Mutating an antibody Fv against Drosophila GH14131

An isoleucine on a strand of the Drosophila protein GH14131 lay where the two chains of the starting antibody met, touched by both. Around it were more hydrophobic strand residues, polar loops and an acidic stretch of helix. All structures here were modeled, and the effects on binding are computed estimates that no experiment has tested.

Target sequence: MFSLKLLFILGLAMTAVDSLRIRGRPKELSGDELQKAEDTLNISLAKLAEGDGPNYQLIQIISASYQLVAGSKYVYVAELADESNSKVCNVEILSRPWLEDGTRVTFDCPDGKIEKQHSS

Starting Fv: VH: QVQLVESGGGSVQPGRSLRLSCEASGFTINSGYMHWVRQPPGKGLEWVSSIDGFTGRIAYADSVKGRFTISRDNARNSLYLQMNSLRLEDTAFYYCAKEELTIGDKIEFNEYWGQGTLVTVSS VL: QSVLTQPPSASGTPGQRVTISCSGSSSNSGGSLIYWYQQLPGTAPKLLIYRNNQRLSGVPDRFSGSRSGTSASLAISGLRSEDEADYYCAALDLGPIPTFVFGTGTKVTVL

The predicted pose of the binder on its target:
Amino acid sequence: MFSLKLLFILGLAMTAVDSLRIRGRPKELSGDELQKAEDTLNISLAKLAEGDGPNYQLIQIISASYQLVAGSKYVYVAELADESNSKVCNVEILSRPWLEDGTRVTFDCPDGKIEKQHSS
Amino acid sequence: QVQLVESGGGSVQPGRSLRLSCEASGFTINSGYMHWVRQPPGKGLEWVSSIDGFTGRIAYADSVKGRFTISRDNARNSLYLQMNSLRLEDTAFYYCAKEELTIGDKIEFNEYWGQGTLVTVSS
Amino acid sequence: QSVLTQPPSASGTPGQRVTISCSGSSSNSGGSLIYWYQQLPGTAPKLLIYRNNQRLSGVPDRFSGSRSGTSASLAISGLRSEDEADYYCAALDLGPIPTFVFGTGTKVTVL
Repeated sequence: MFSLKLLFILGLAMTAVDSLRIRGRPKELSGDELQKAEDTLNISLAKLAEGDGPNYQLIQIISASYQLVAGSKYVYVAELADESNSKVCNVEILSRPWLEDGTRVTFDCPDGKIEKQHSS
Repeated sequence: QVQLVESGGGSVQPGRSLRLSCEASGFTINSGYMHWVRQPPGKGLEWVSSIDGFTGRIAYADSVKGRFTISRDNARNSLYLQMNSLRLEDTAFYYCAKEELTIGDKIEFNEYWGQGTLVTVSS
Repeated sequence: QSVLTQPPSASGTPGQRVTISCSGSSSNSGGSLIYWYQQLPGTAPKLLIYRNNQRLSGVPDRFSGSRSGTSASLAISGLRSEDEADYYCAALDLGPIPTFVFGTGTKVTVL
């Protein structure tokens, strides 16, 4: 059902995105940095639920990484609740707070891929 | 082999403290929810506290908030419950439990429980 | 914090279907996930159903969970003498800080 190759591509192997000279390498998160990543995810989930959707709630984060790009890029493997069930998704948040609606959220889940934006 | 073993129970007077331990073997405690659950003798189950093994986020039941502290030590693969200002109503078997969500070819969910340790609070 | 109410007891003869209800006073939000536990006498609880209706590996398919609105149900079909136990529902409440709560428990007797 859920593709292991997709999790591997999004969660483990980010070599193709390292071409930019100024971008940092992806970093697995712990401690205070992980707390900030969790807060970032919860803020985006809440904003999307109050807006255009989807209406997801966080059950747990399985992994999280951060990359300095032109902005802040967070990549998660997370268990999310929808209406009456749960699923494990790859979630990407690209935060560029200097832009209007500068936070892009991508959900890559077994039932499909969703991309949304919201303001800081 | 997967196992959770609670220890540190005993008899104490009201107002005193105890520290419970839960040692895990066969898996690590750095992922999944971990719980303390209590059961007064002859009564039902009551959730006490949880910690998210990955993020460290903590929650407490209202009945223990401010008196009990959940913590863990990843190096010792152990979960703890510090119980301060103990009351008669804290008398119970205390269980630790651990959720395990494994991502492999399939996503599998398991939950492991210890055998429990008895805490008796009496004058 | 919510209270999950269950009938105190249920009974059946071998082969029958027994259903245990679980209802909460504040679970209308849809922001909770239901679990079902079996507790045999003198043992720790054992999880049967998680995330409303997902059966753990190794749990017989005659155990099934369902949820509709504020109500959840555990069904035991093909009742066997070894099913005599206490059964608890529980909810993971997905608020800003997720919390957990157990139901009041149901003693199932096999006649």

Numbering runs sequentially along each chain and follows no antibody scheme. Binder residues are marked heavy-chain or light-chain, and the others belong to the target. At the start, light-chain Leu33 and Leu94 rested against that isoleucine, Ile59, while heavy-chain CDR-H3 covered Ile62 and Val88. Heavy-chain Arg57 formed salt bridges with Glu38 and Asp39, and light-chain Arg51 formed one with Glu79. Each step was made on the best design so far and compared with it.

The first step combined heavy-chain p.Tyr33Ile in CDR-H1 with light-chain p.Gly31Arg in CDR-L1, and predicted affinity increased. The tyrosine had hydrogen-bonded to the Ile59 backbone, whereas the isoleucine only grazed Gln60. The glycine had just brushed Gln57. Arginine in its place hydrogen-bonded to the backbones of Asn55, Ala81 and Asp82, lay against the latter two, and bonded to Gln57 through its own main chain. A long side chain rich in hydrogen-bond donors plausibly suited these loops, although neither mutation was tested alone. Both were carried forward.

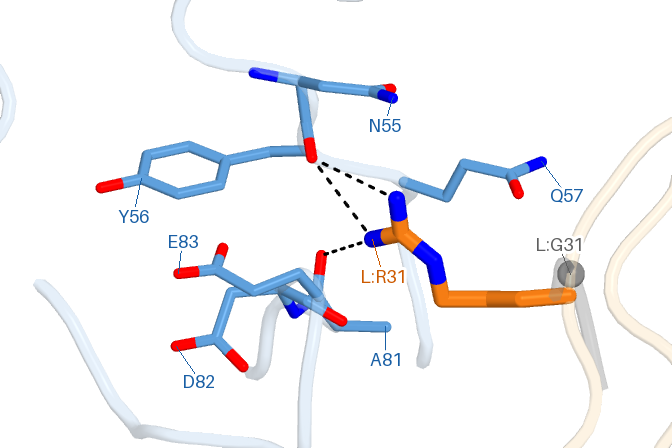
Light-chain p.Gly31Arg beside Asn55, Gln57, Ala81 and Asp82, with the old side chain in gray, the new one in orange and target residues in blue. Only one of the repeated predictions is pictured each time, with dashes for its possible hydrogen bonds; the text goes by what most predictions agree on, which may be fewer bonds.

Light-chain p.Pro98Arg, in CDR-L3, was computed to be favorable. Proline had made no lasting contact, but arginine reached the backbone of Leu58 and Ile59 and hydrogen-bonded to both. Its guanidinium group probably satisfied exposed carbonyls along the strand. Elsewhere, heavy-chain Arg57 gained a bond to the Gln35 backbone, and heavy-chain Asp52 came near the like-charged Glu38. This variant became the best design so far.

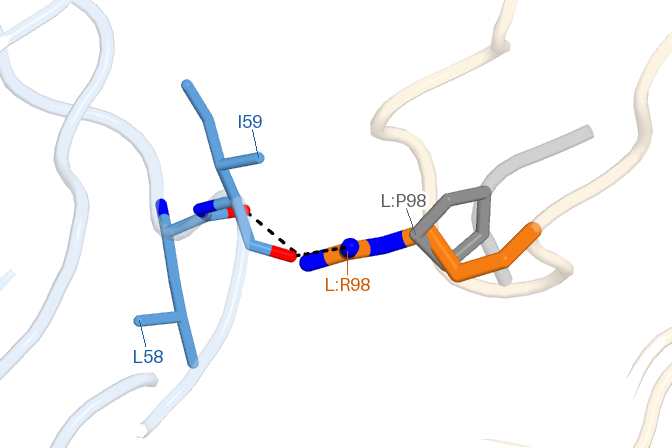
Light-chain p.Pro98Arg with target Leu58 and Ile59.

With heavy-chain p.Gly32Leu in CDR-H1, predicted affinity was much lower. Glycine had scarcely reached Gln60, and leucine packed against it, so the added contact did not explain the result. The loop may have needed the small size or backbone freedom of glycine, which was retained.

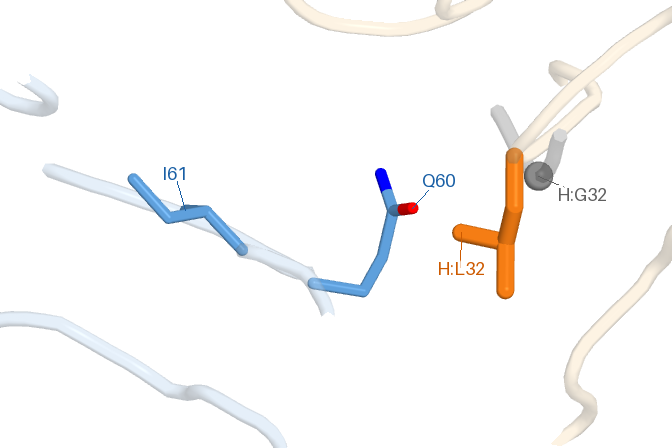
Heavy-chain p.Gly32Leu with target Gln60 and Ile61.

The next step paired light-chain p.Arg51His and p.Asn52Thr in CDR-L2, and the variant ranked far lower. Before the change, the arginine had held its salt bridge with Glu79 and the asparagine had hydrogen-bonded to the Ser84 backbone. Afterward the binder could not be placed reliably, so its new contacts were unknown. Histidine is shorter than arginine and mostly neutral, making loss of the salt bridge a reasonable suspect, but the threonine could also have contributed. Neither was kept.

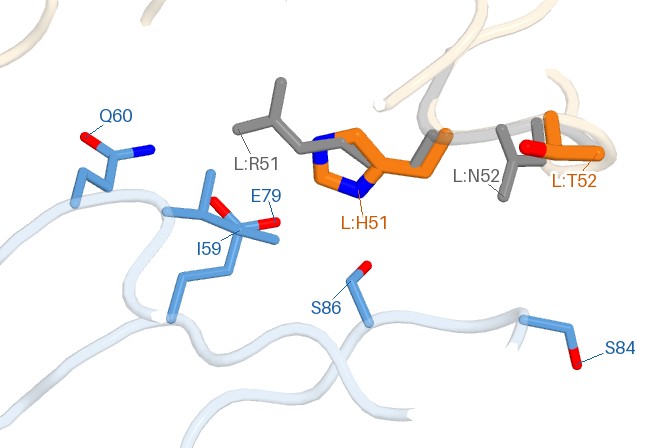
Light-chain p.Arg51His and p.Asn52Thr, laid onto the earlier design's pose, near Ile59, Glu79, Ser84 and Ser86.

Heavy-chain p.Gly32Ser in CDR-H1 and p.Ile103Ala in CDR-H3 together decreased predicted affinity sharply. Serine lost the faint contact with Gln60, and alanine hardly reached Ile62, against which isoleucine had packed. Heavy-chain Phe54 also came away from Ile61, Ile62 and Ser63, while heavy-chain Thr55 and Leu101 picked up Gln35 and Gln60, respectively. Thinner coverage of the hydrophobic strand may have been the cost, though replacing the glycine may again have mattered. The pair was dropped.

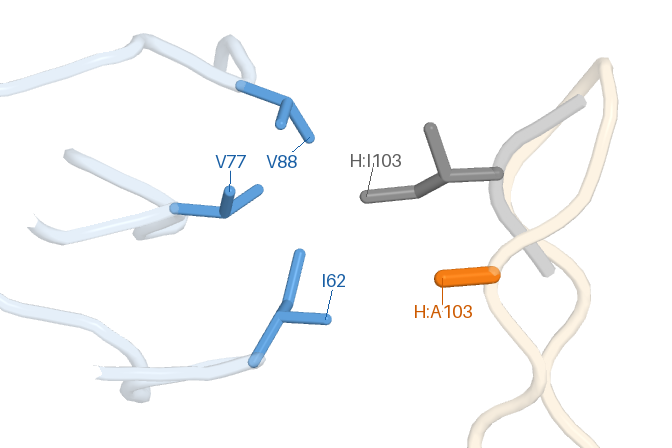
Heavy-chain p.Ile103Ala with target Ile62, Val77 and Val88.

Heavy-chain p.Arg57Trp in CDR-H2, made with heavy-chain p.Ile103Val, was computed to be unfavorable. Arginine had bridged to Glu38 and Asp39 while packing on Gln35 and bonding to its backbone. Tryptophan merely skimmed Glu38. Heavy-chain Thr55 also lost a bond to Gln35 and gained contact with Ile61, and heavy-chain Asp52 was no longer close to Glu38. Since the valine still lay against Ile62, the loss of positive charge at the acidic helix seemed the likelier cause. Both mutations were set aside.

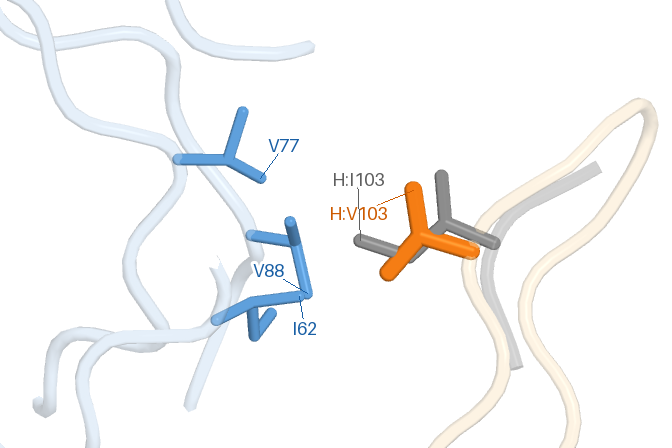
Heavy-chain p.Ile103Val with target Ile62, Val77 and Val88.

Predicted affinity was higher after heavy-chain p.Phe54Val in CDR-H2 and p.Asn110Lys in CDR-H3. Phenylalanine had spread over Leu34, Ile61, Ile62 and Ser63, whereas valine met only Ile61. Neither the asparagine nor the lysine had a steady target contact. Heavy-chain Thr55 traded Glu38 for Leu34, heavy-chain Leu101 left Ile62, and heavy-chain Asp52 no longer sat near Glu38. Relief of that repulsion, or extra positive charge toward an acidic site, might have helped, but the contacts gave no clear explanation and neither mutation was isolated. Both entered the best design so far.

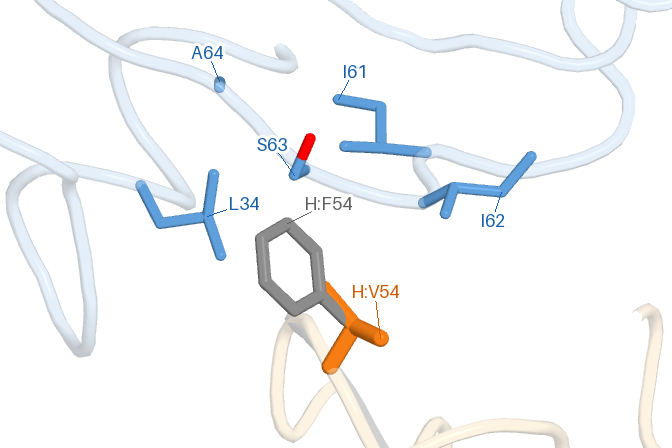
Heavy-chain p.Phe54Val with target Leu34, Ile61, Ile62 and Ser63.

Heavy-chain p.Glu111Phe, in CDR-H3, left predicted affinity essentially unchanged. Neither side chain engaged the target, which probably explained why exchanging a charge for an aromatic ring mattered so little. The glutamate stayed.

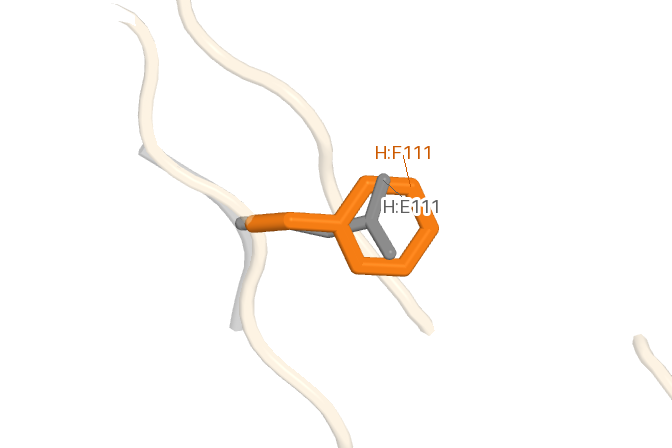
Heavy-chain p.Glu111Phe, with the old binder laid onto the new pose and no target residue close enough to draw.

A variant carrying heavy-chain p.Lys106Glu in CDR-H3 and light-chain p.Gln54Asn in CDR-L2 ranked about level with the best design so far. The charge reversal fell at a position with no stable contact before or after. Shortening the light-chain amide only exchanged a glancing touch on Asn85 for one on Ser86. Both sites appeared peripheral, and the mutations were not adopted.

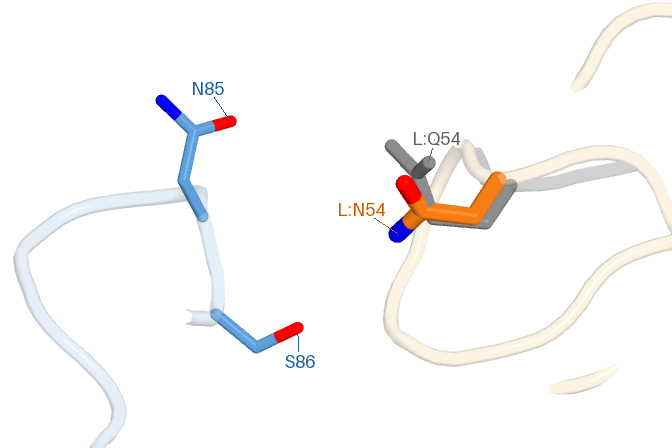
Light-chain p.Gln54Asn with target Asn85 and Ser86.

Heavy-chain p.Asp52Ser, in CDR-H2, was computed to be roughly neutral. Neither residue held a contact with the target, although heavy-chain Arg57 gained a hydrogen bond to Gln35. The aspartate had already moved clear of Glu38, so there may have been little repulsion left to remove. It remained in place.

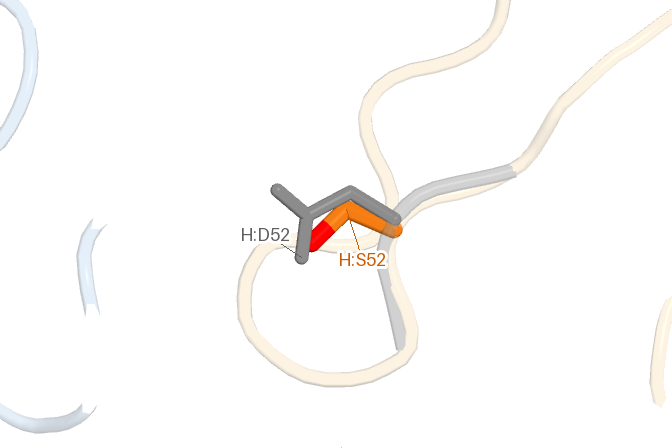
Heavy-chain p.Asp52Ser, with no target residue near enough to draw.

Heavy-chain p.Thr102Val and p.Asp105Glu, both in CDR-H3, produced no appreciable shift in predicted affinity. One replaced a hydroxyl with a methyl and the other lengthened an acidic side chain. Neither position made consistent contact in either form, and the pair was not taken forward.

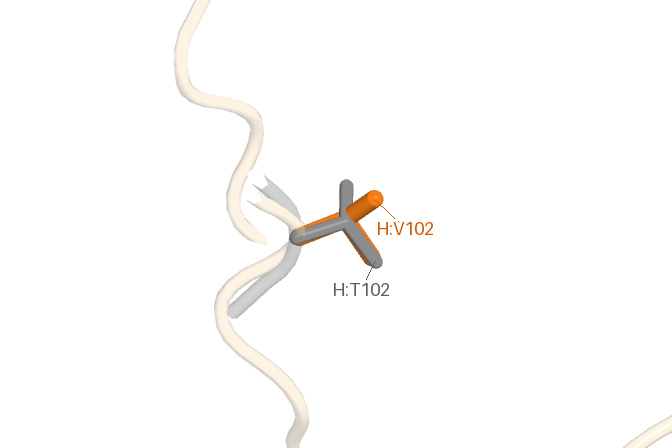
Heavy-chain p.Thr102Val, with no target residue within drawing range.

When heavy-chain p.Ile103Phe was combined with the reversion light-chain p.Arg98Pro, predicted affinity decreased greatly. The binder took a different pose, with phenylalanine against Tyr74 where isoleucine had been against Ile62. Proline gave up the hydrogen bonds to Leu58 and Ile59. The earlier single mutation at light-chain position 98 suggested that the reversion accounted for some of the loss, and the bulky ring may also have fitted the original site poorly. Both were discarded.

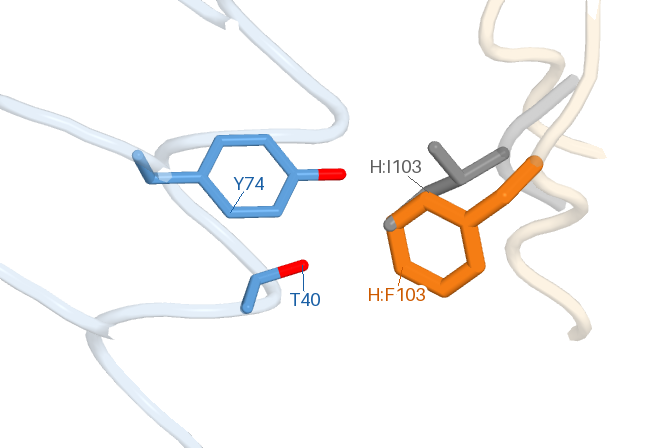
Heavy-chain p.Ile103Phe near target Thr40 and Tyr74, with the old binder laid onto the new pose.

Heavy-chain p.Phe109Tyr in CDR-H3, together with light-chain p.Ile34Val in CDR-L1, ranked much the same as its parent. The changes were conservative, adding a hydroxyl and removing a methyl, and neither position steadily touched the target before or after. The best design so far was left as it was.

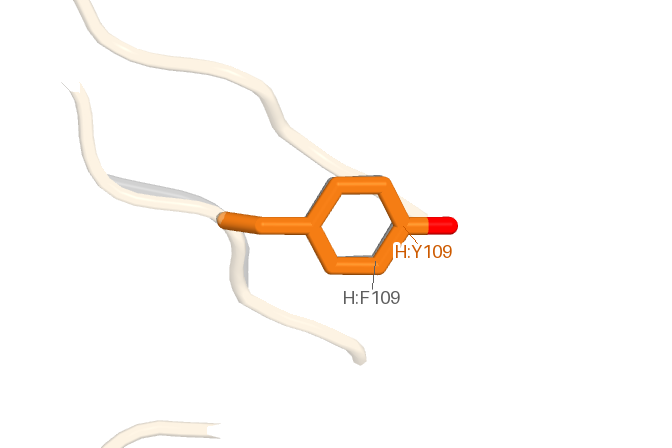
Heavy-chain p.Phe109Tyr, with no target residue close enough to show.

Heavy-chain p.Ile103Val with light-chain p.Leu33Lys in CDR-L1 was computed to be strongly unfavorable. The original residues had packed against Ile62 and Ile59, respectively, but the variant yielded no trustworthy binding arrangement. The same valine had preserved its Ile62 contact in an earlier step, so suspicion fell mainly on placing a charged lysine against hydrophobic Ile59. That remained an inference, as the lysine was never tried alone. Neither mutation was retained.

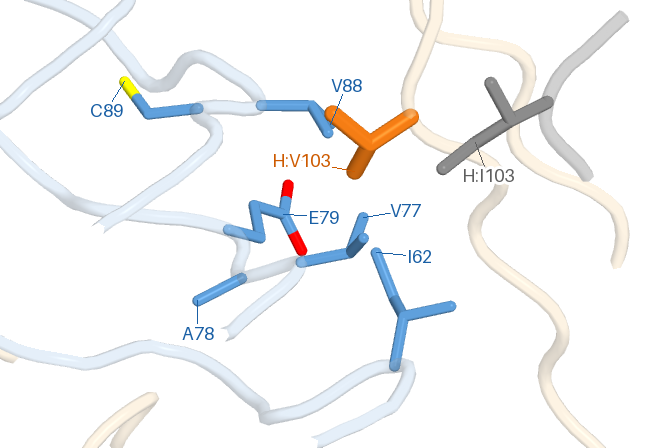
Heavy-chain p.Ile103Val, laid onto the earlier design's pose, near target Ile62, Val77, Glu79 and Val88.

The best design overall came from the seventh step. It carried heavy-chain p.Tyr33Ile, p.Phe54Val and p.Asn110Lys with light-chain p.Gly31Arg and p.Pro98Arg. Its predicted affinity was far higher than that of the starting Fv, and its interface was modeled with confidence.

Final Fv: VH: QVQLVESGGGSVQPGRSLRLSCEASGFTINSGIMHWVRQPPGKGLEWVSSIDGVTGRIAYADSVKGRFTISRDNARNSLYLQMNSLRLEDTAFYYCAKEELTIGDKIEFKEYWGQGTLVTVSS VL: QSVLTQPPSASGTPGQRVTISCSGSSSNSGRSLIYWYQQLPGTAPKLLIYRNNQRLSGVPDRFSGSRSGTSASLAISGLRSEDEADYYCAALDLGPIRTFVFGTGTKVTVL

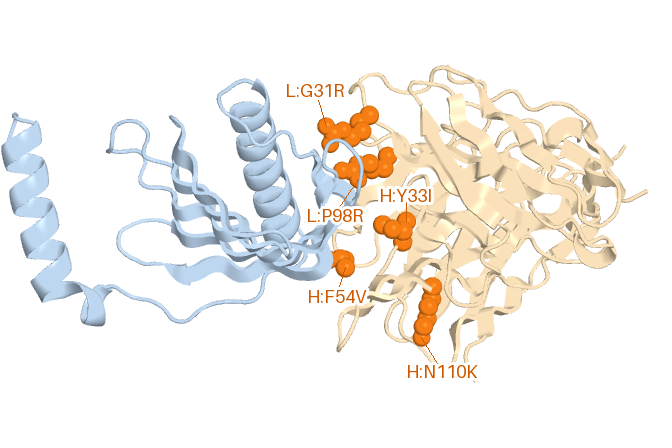
The final complex, with the target in pale blue, the binder in pale orange and side chains that differ from the start as orange spheres.

Taken together, the predictions favored an aliphatic center surrounded by arginines. In the center, light-chain Leu33 and Leu94 covered Ile59, and heavy-chain Val54, Ile103 and Ile107 met Ile61, Ile62 and Val88, respectively. Around them, heavy-chain Arg57 paired with Glu38 and Asp39, and light-chain Arg51 with Glu79. Light-chain Arg31 bonded to Asn55 and the Ala81 and Asp82 backbone, while light-chain Arg98, the only gain traced to a single mutation, bonded to the Leu58 and Ile59 backbone.

The predictions argued against replacing heavy-chain Gly32 and, less directly because those mutations came in pairs, against removing the arginines, putting lysine at light-chain position 33, or making heavy-chain position 103 much smaller or aromatic. Changes confined to positions with little or no target contact offered no computed benefit.